Designing an antibody Fv against a bacterial ABM domain-containing protein

Target sequence: MTVSVLLEGTLKDGERDGFTALLTEKFKLTKTFDGFQTIDLTYNVEDPNNWVITELWDSKEDYEKYLKFRQEDGTLDDVASVCASGPSVRIFDIVDTSS

Starting Fv: VH: QVQLTESGPGLVAPSQSLSITCTVSGFSLTSLSVHWVRQPPGKGLEWLVVIGWGGLTNYNSALKSRLSISKDNSKSQVFLKMNSLQTDDTAMYYCARLSFLDYWGQGTTLTVSS VL: DIELTQSPATLSVTPGDSVSLSCRASQSVDSRLHWYQQKSHESPRLLIKYASVLESGIPSRFSGSGSGTDFTLSINSVETEDFGMYFCQQNLNYPSTFGGGTKLEIK

Backbone model:
Amino acid sequence: MTVSVLLEGTLKDGERDGFTALLTEKFKLTKTFDGFQTIDLTYNVEDPNNWVITELWDSKEDYEKYLKFRQEDGTLDDVASVCASGPSVRIFDIVDTSS
Amino acid sequence: QVQLTESGPGLVAPSQSLSITCTVSGFSLTSLSVHWVRQPPGKGLEWLVVIGWGGLTNYNSALKSRLSISKDNSKSQVFLKMNSLQTDDTAMYYCARLSFLDYWGQGTTLTVSS
Amino acid sequence: DIELTQSPATLSVTPGDSVSLSCRASQSVDSRLHWYQQKSHESPRLLIKYASVLESGIPSRFSGSGSGTDFTLSINSVETEDFGMYFCQQNLNYPSTFGGGTKLEIK
């Protein structure tokens, strides 16, 4: 079952350009993973250090395999090290509201 | 203030099991990873295991059959268990945060002796 | 496993000397190489992360350089509090591994 993933946090001052560059590069490989659908890095228009990555994956299991890969390559700790708060992840079932 | 504090039994007989707790403050276990590292007396450092902020684990393959790690995010505690202890498991056991280990606990000594 | 080889095993110096400590990896670790100081009866302390980034609160006399397989920790004008053990660590591949250490001691 397709899941929506929210990964969010707030950066330390001065980290935004490096964070954007890191994720731009990392997302190239992310898009090749089984079960990947979409990924977007967003910044809060009222707090430029506050970020959310929104993602769609074919299943929770597919996302967790990807997350384990990013733990193993050090990306999760790299992200954590530049955050003033977070990161945190939440995984959601999608409800069809298109009627 | 970031702090990590290990607590454990101190002295354990061979073949028994070890349980050590790392209590953290100044950061959330939902945001940062915690690693376990040990140091035998007068020797170097050996990485044991990590539990990531999302709950995923990686084990040192040489010890994987004897180790388990878990955590309680609400209590700010990480738990290390090791089975089938031998005298060469005698060491200082540290918990530390992030994969580049920016903060370390004071360590807890485990002595495995009959 | 990625093996880290530190040299020299022991380095004897007089306070005020400048020194360099070497860490060589058995394969490339890119820049995922970190340096620690451990004084007698203390926990290790992070000095340098990602080969060259000075950790907050560490004196500027410490610096790191290198990438790939060859890394250097430098201490300009060693002070008496700098004596102790120094370890390198890689976190590119699991298991994370440490070098055997360099002892910095007073001459």

The site combined a helical stretch of the target, including L67, K68, Q71, L76, A80, S81 and the acidic E72, D73, D77 and D78, with a neighbouring patch of strand and loop formed by L7, G86, P87, S88 and V89. Binder residues are marked VH or VL and numbered sequentially along each chain; unmarked residues belong to the target. Every structure and binding effect described here was computed, not measured. Each candidate was built on the current lead, initially the starting Fv, and compared with it.

The first candidate was VH G52T, in CDR-H2, where glycine only grazed Q71. The variant showed roughly unchanged predicted affinity and was not kept. Threonine packed against Q71 and hydrogen-bonded to it, but VH L56 and VH N58 lost their bonds to Q71, and VH T57 its bond to K68. The gain and losses probably cancelled.

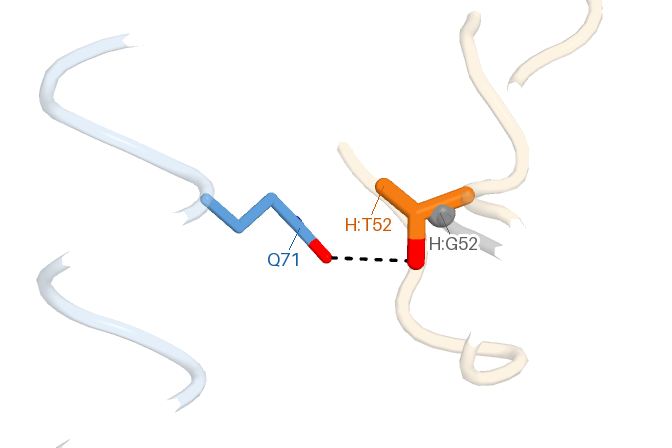
VH G52T beside Q71, with the old side chain gray, the new one orange and target residues blue. Dashes in these pictures mark polar contacts in a single prediction; some don't hold up in repeat predictions, and the text doesn't count them.

VH N58T changed a CDR-H2 asparagine that hydrogen-bonded to Q71 and E72 and rested against E72. The swap was predicted to benefit binding and gave the new lead. Threonine kept those contacts, while VL Y94 lost a bond to the Q71 backbone. The contacts did not explain the gain, though a less flexible side chain may have helped.

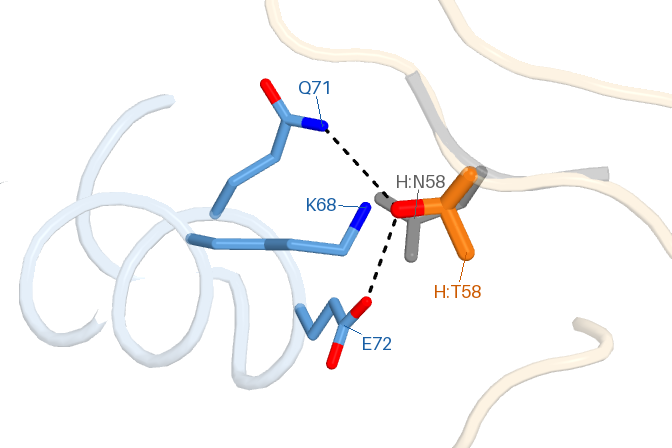
VH N58T with target K68, Q71 and E72.

In VH S31N + W53N, the CDR-H1 serine had touched G86 and bonded to its backbone, while the CDR-H2 tryptophan had covered L7, L76, P87, S88 and V89. Predicted binding deteriorated sharply, and no reliable bound structure emerged. A small amide probably suited that largely hydrophobic patch poorly, but the two swaps could not be separated.

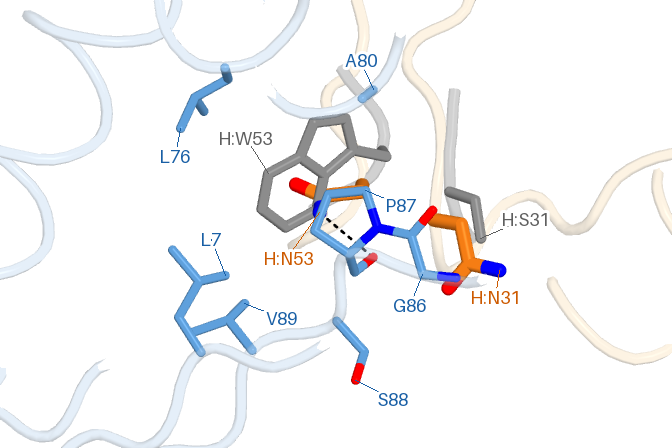
VH S31N + W53N with target L7, L76, A80 and G86 to V89.

VH L32W replaced a CDR-H1 leucine lying against A80. This variant brought a predicted loss of affinity. Tryptophan still reached only A80, and VH S31 no longer packed against G86, suggesting that the extra bulk disturbed the loop.

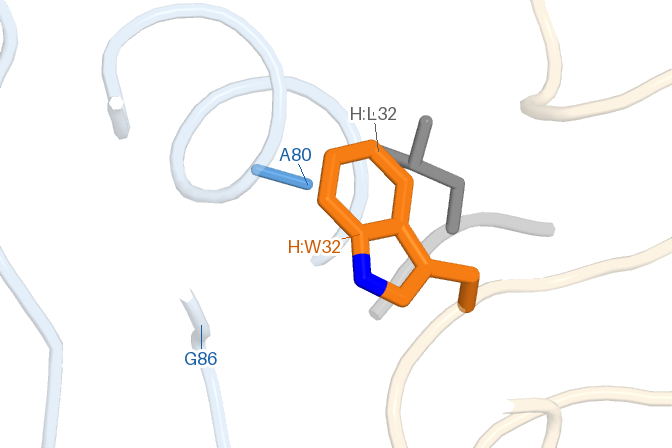
VH L32W with target A80 and G86.

VH F100A removed a CDR-H3 ring that rested on S81. The swap was predicted to be detrimental to binding. Alanine made no lasting contact, and VH T58 lost its bond to E72. VH W53 gained a bond to the L76 backbone and VL Y94 settled against Q71, but these apparently could not replace the ring.

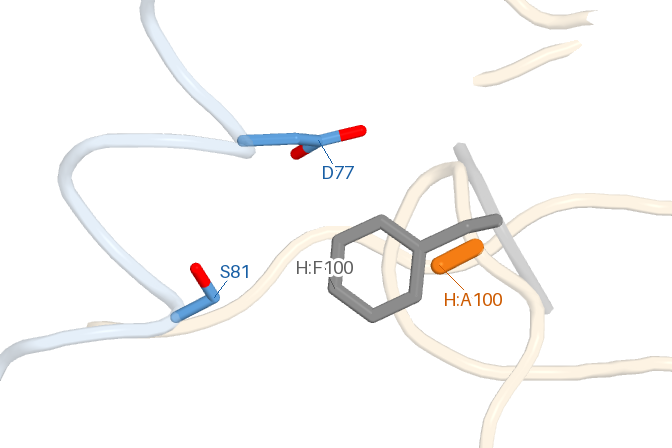
VH F100A with target D77 and S81.

VH S31Y altered the serine that lay against G86 and bonded to its backbone. Predicted binding fell below that of the current lead. Tyrosine spread over G86, P87 and S88 without the hydrogen bond, so wider coverage was not enough; the ring may have been too large for this spot.

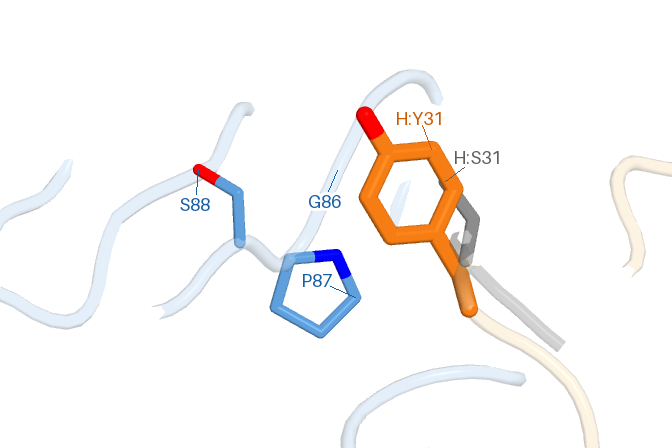
VH S31Y with target G86, P87 and S88.

VH S31T + W53L changed that same serine together with the tryptophan spanning L7, L76 and P87 to V89. The variant gave a predicted affinity gain and became the lead. Threonine packed against G86 and P87, without the backbone bond, and leucine kept all of tryptophan's partners except L7. Compact side chains with nonpolar surface plausibly fitted better, though neither swap could be credited alone.

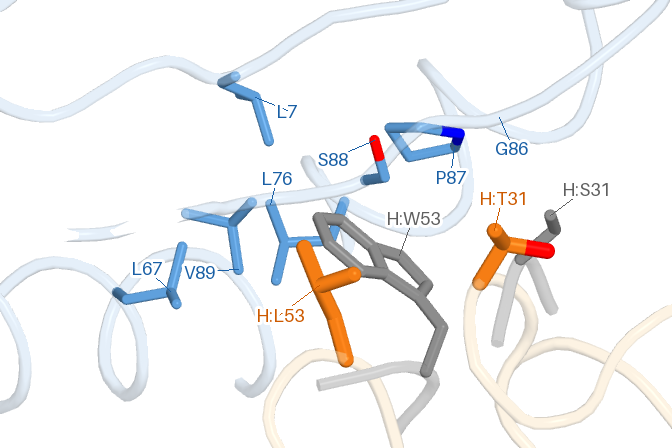
VH S31T + W53L with target L7, L67, L76 and G86 to V89.

VH L53Q + VL L92N replaced the leucine on L76 and P87 to V89, and a CDR-L3 leucine that just brushed E72 and D73. The pair was predicted to be highly detrimental to binding. Glutamine merely grazed L67 and L76, asparagine remained peripheral, and VH T58 lost its bond to E72. Lost hydrophobic packing was the likelier cause, although it was not isolated.

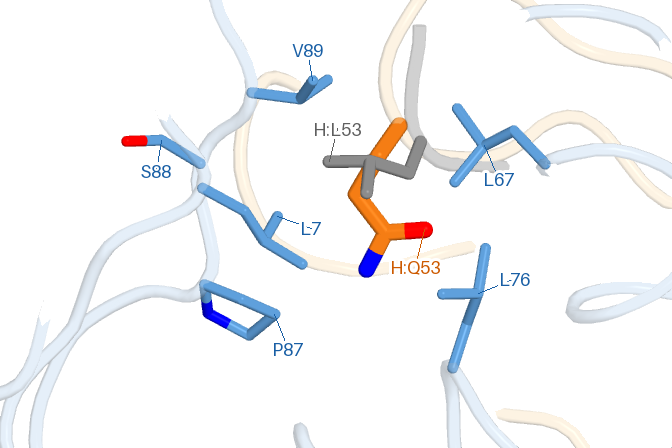
VH L53Q with target L7, L67, L76 and P87 to V89.

VH G52L placed a side chain on the glycine that skimmed Q71. Modelled binding dropped far below the current lead, with no dependable bound structure. Since threonine had been tolerated, the space probably admitted a small side chain but not leucine.

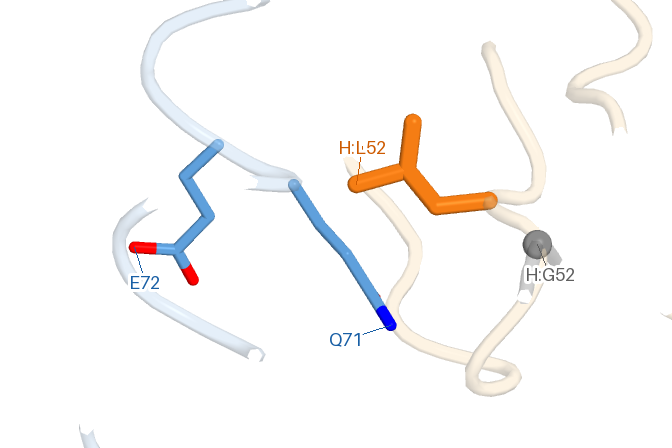
VH G52L with target Q71 and E72.

VH S99G changed a CDR-H3 serine that packed against D77 and bonded to it through both backbone and side chain. The variant showed a predicted gain in affinity and took over as lead. Glycine kept only the backbone bond. VH S33 lost its bond to D77 and VH L98 its packing there, while VH L53 gained L67. Perhaps glycine let the Fv settle better onto the hydrophobic patch, but the contacts gave no firm explanation.

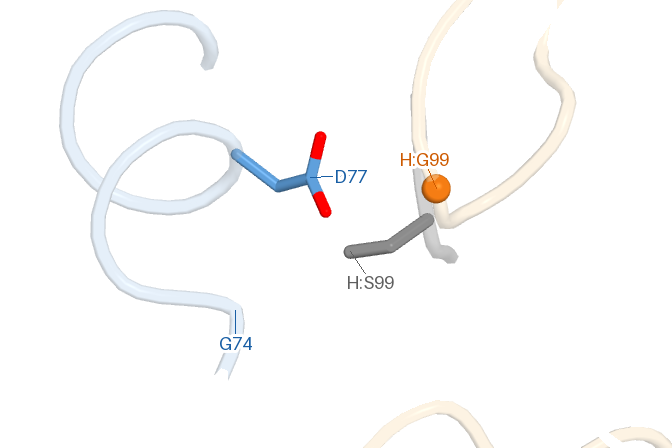
VH S99G with target G74 and D77.

VL Y94K exchanged a CDR-L3 tyrosine lying against E72. Applied to this binder, it was predicted to harm binding. Lysine hardly reached Q71 or E72, and VH T31 and VH T58 lost packing on G86 and E72, respectively. VL Y50 gained contacts with D77 and S81, but VL K49 came near the like-charged K12. The ring's packing seemed more useful than a positive charge.

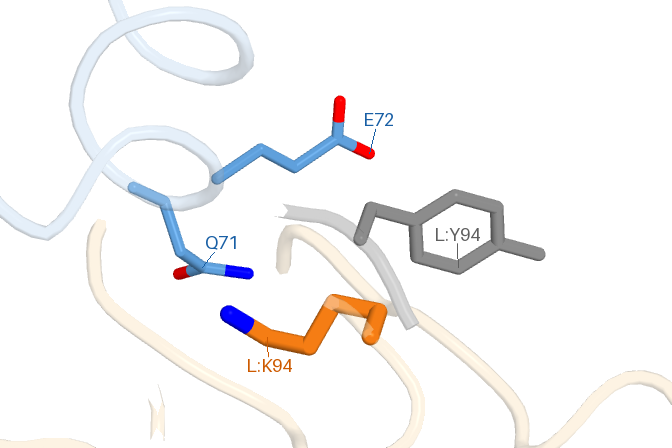
VL Y94K with target Q71 and E72.

VH S33P altered a CDR-H1 serine that by now only brushed D77. Predicted binding deteriorated against the current lead. Proline's contact was equally faint, so the cause may have lain in its constraint on the backbone.

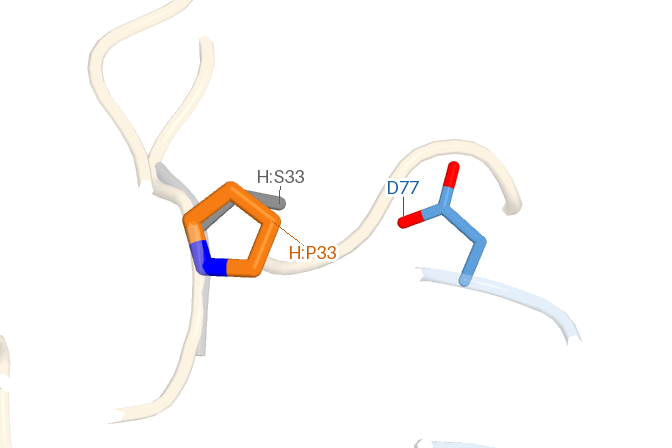
VH S33P beside target D77.

VH L53I + L98H changed the leucine covering L67, L76 and P87 to V89, and a CDR-H3 leucine resting on A80. The variant suffered a large predicted affinity loss. Isoleucine retained only L76, and histidine scarcely met D77 or A80. Either could have been responsible, but isoleucine's shrunken footprint suggested that shape mattered as well as hydrophobicity.

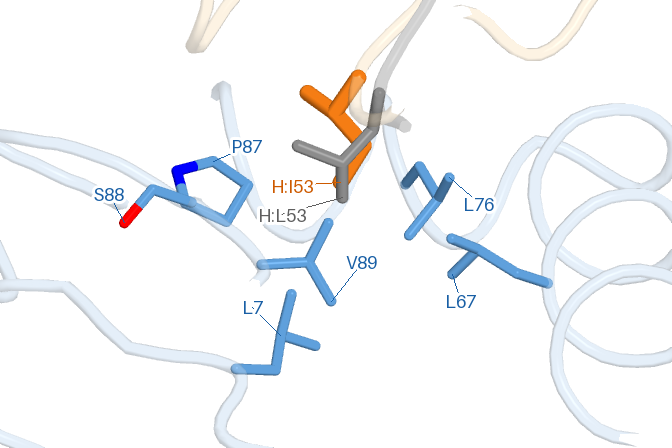
VH L53I with target L7, L67, L76 and P87 to V89.

VL Y50R replaced a CDR-L2 tyrosine that packed against D78 and hydrogen-bonded to it. The swap was predicted to be about neutral for binding and was not retained. Arginine only skimmed D78 and S81, while VL R32 gained packing on D73. General attraction to the acidic surface may have offset the lost contacts.

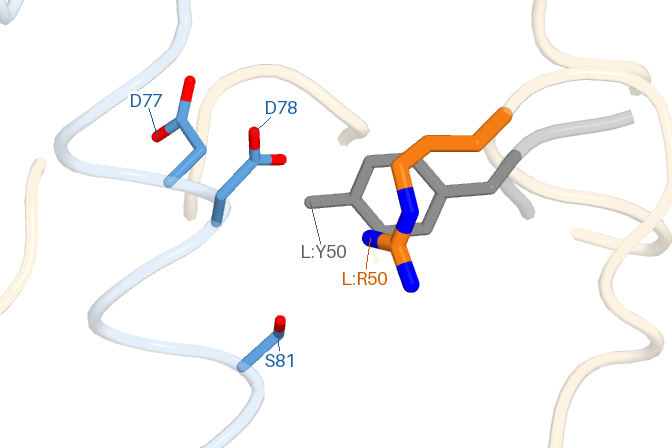
VL Y50R with target D77, D78 and S81.

VL Y94K + S96T changed the tyrosine on E72 and a CDR-L3 serine with no persistent target contact. Modelled binding was weaker than that of the current lead. Lysine bonded to the E72 backbone, and threonine stayed clear of the target. Because VL Y94K had also lost ground alone, the missing ring was the likely cause.

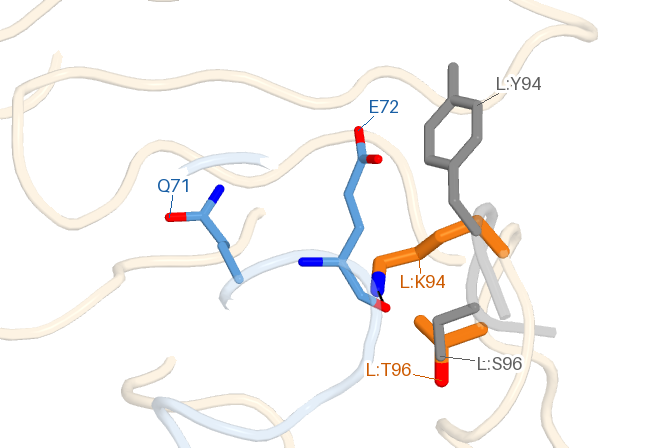
VL Y94K + S96T with target Q71 and E72.

VH F100Y + VL L92V altered the phenylalanine, now resting on D77 and S81, and the leucine at the fringe of E72 and D73. Predicted affinity stayed about level, and the lead was unchanged. Tyrosine preserved both ring contacts and valine just brushed E72, consistent with either aromatic ring serving here.

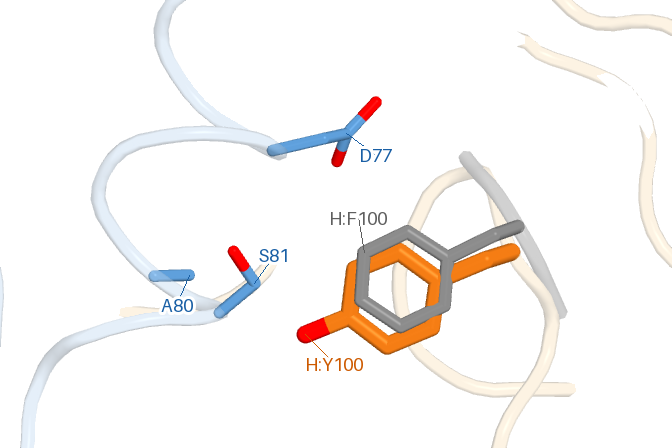
VH F100Y with target D77, A80 and S81.

VH L53Y replaced only the leucine on L67, L76 and P87 to V89. It was predicted to be strongly detrimental to binding. Tyrosine kept L76, P87 and V89 but lost L67 and S88, although VH S33 regained its bond to D77. The larger tryptophan had fitted in earlier designs, so ring shape or the polar hydroxyl seemed likelier causes than size alone.

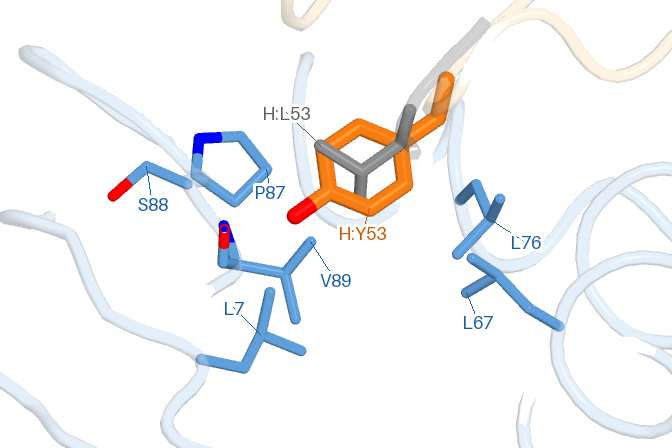
VH L53Y with target L7, L67, L76 and P87 to V89.

VL L92Y changed the leucine that lightly touched E72 and D73. Predicted binding held roughly steady, and the current lead stood. Tyrosine only grazed E72, suggesting that this position lay too far out to contribute much.

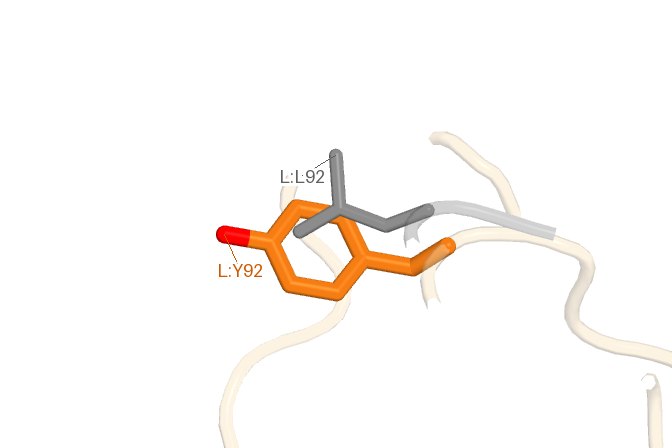
VL L92Y, with no target residue near enough to be drawn.

The best design overall carried VH S31T + W53L + N58T + S99G. It was predicted to bind far better than the starting Fv, with a confidently modelled interface.

Final Fv: VH: QVQLTESGPGLVAPSQSLSITCTVSGFSLTTLSVHWVRQPPGKGLEWLVVIGLGGLTTYNSALKSRLSISKDNSKSQVFLKMNSLQTDDTAMYYCARLGFLDYWGQGTTLTVSS VL: DIELTQSPATLSVTPGDSVSLSCRASQSVDSRLHWYQQKSHESPRLLIKYASVLESGIPSRFSGSGSGTDFTLSINSVETEDFGMYFCQQNLNYPSTFGGGTKLEIK

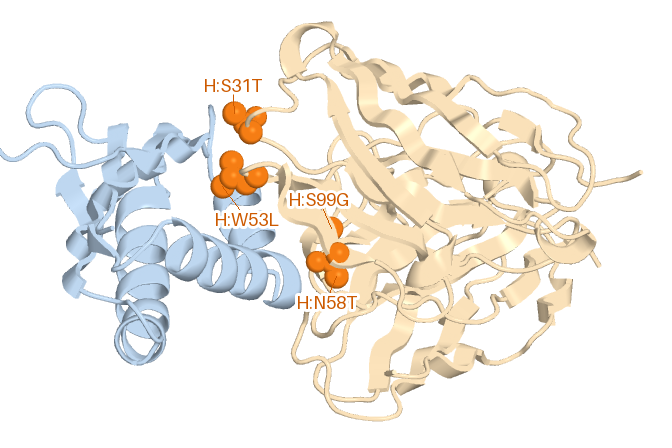
The final complex, with the target pale blue, the binder pale orange and side chains that differ from the start as orange spheres.

Against this target, the predictions favored leucine at VH 53 to cover L67, L76 and P87 to V89, together with a compact threonine at VH 31 on G86 and P87. Along the helical stretch, they favored threonine at VH 58 bonding to E72, glycine at VH 99 offering its backbone to D77, and aromatic rings at VH 100 on D77 and S81 and at VL 94 on E72.

The modelled interface also rested on backbone bonds from VH L56 to Q71 and VH T57 to K68, packing of VH L98 on A80, and a salt bridge from VL R32 to D78. VL Y50 bonded to D78 too, though arginine did about as well there, and VL 92 appeared tolerant.

The predictions argued against bulky additions at VH 31, 32 and 52, proline at VH 33, tyrosine at VH 53 and loss of either favored ring. Amides and isoleucine at VH 53 were also suspect, though tried only in pairs. Despite the site's acidity, added positive charge brought no predicted gain, and close fit appeared to matter more than extra hydrogen bonds.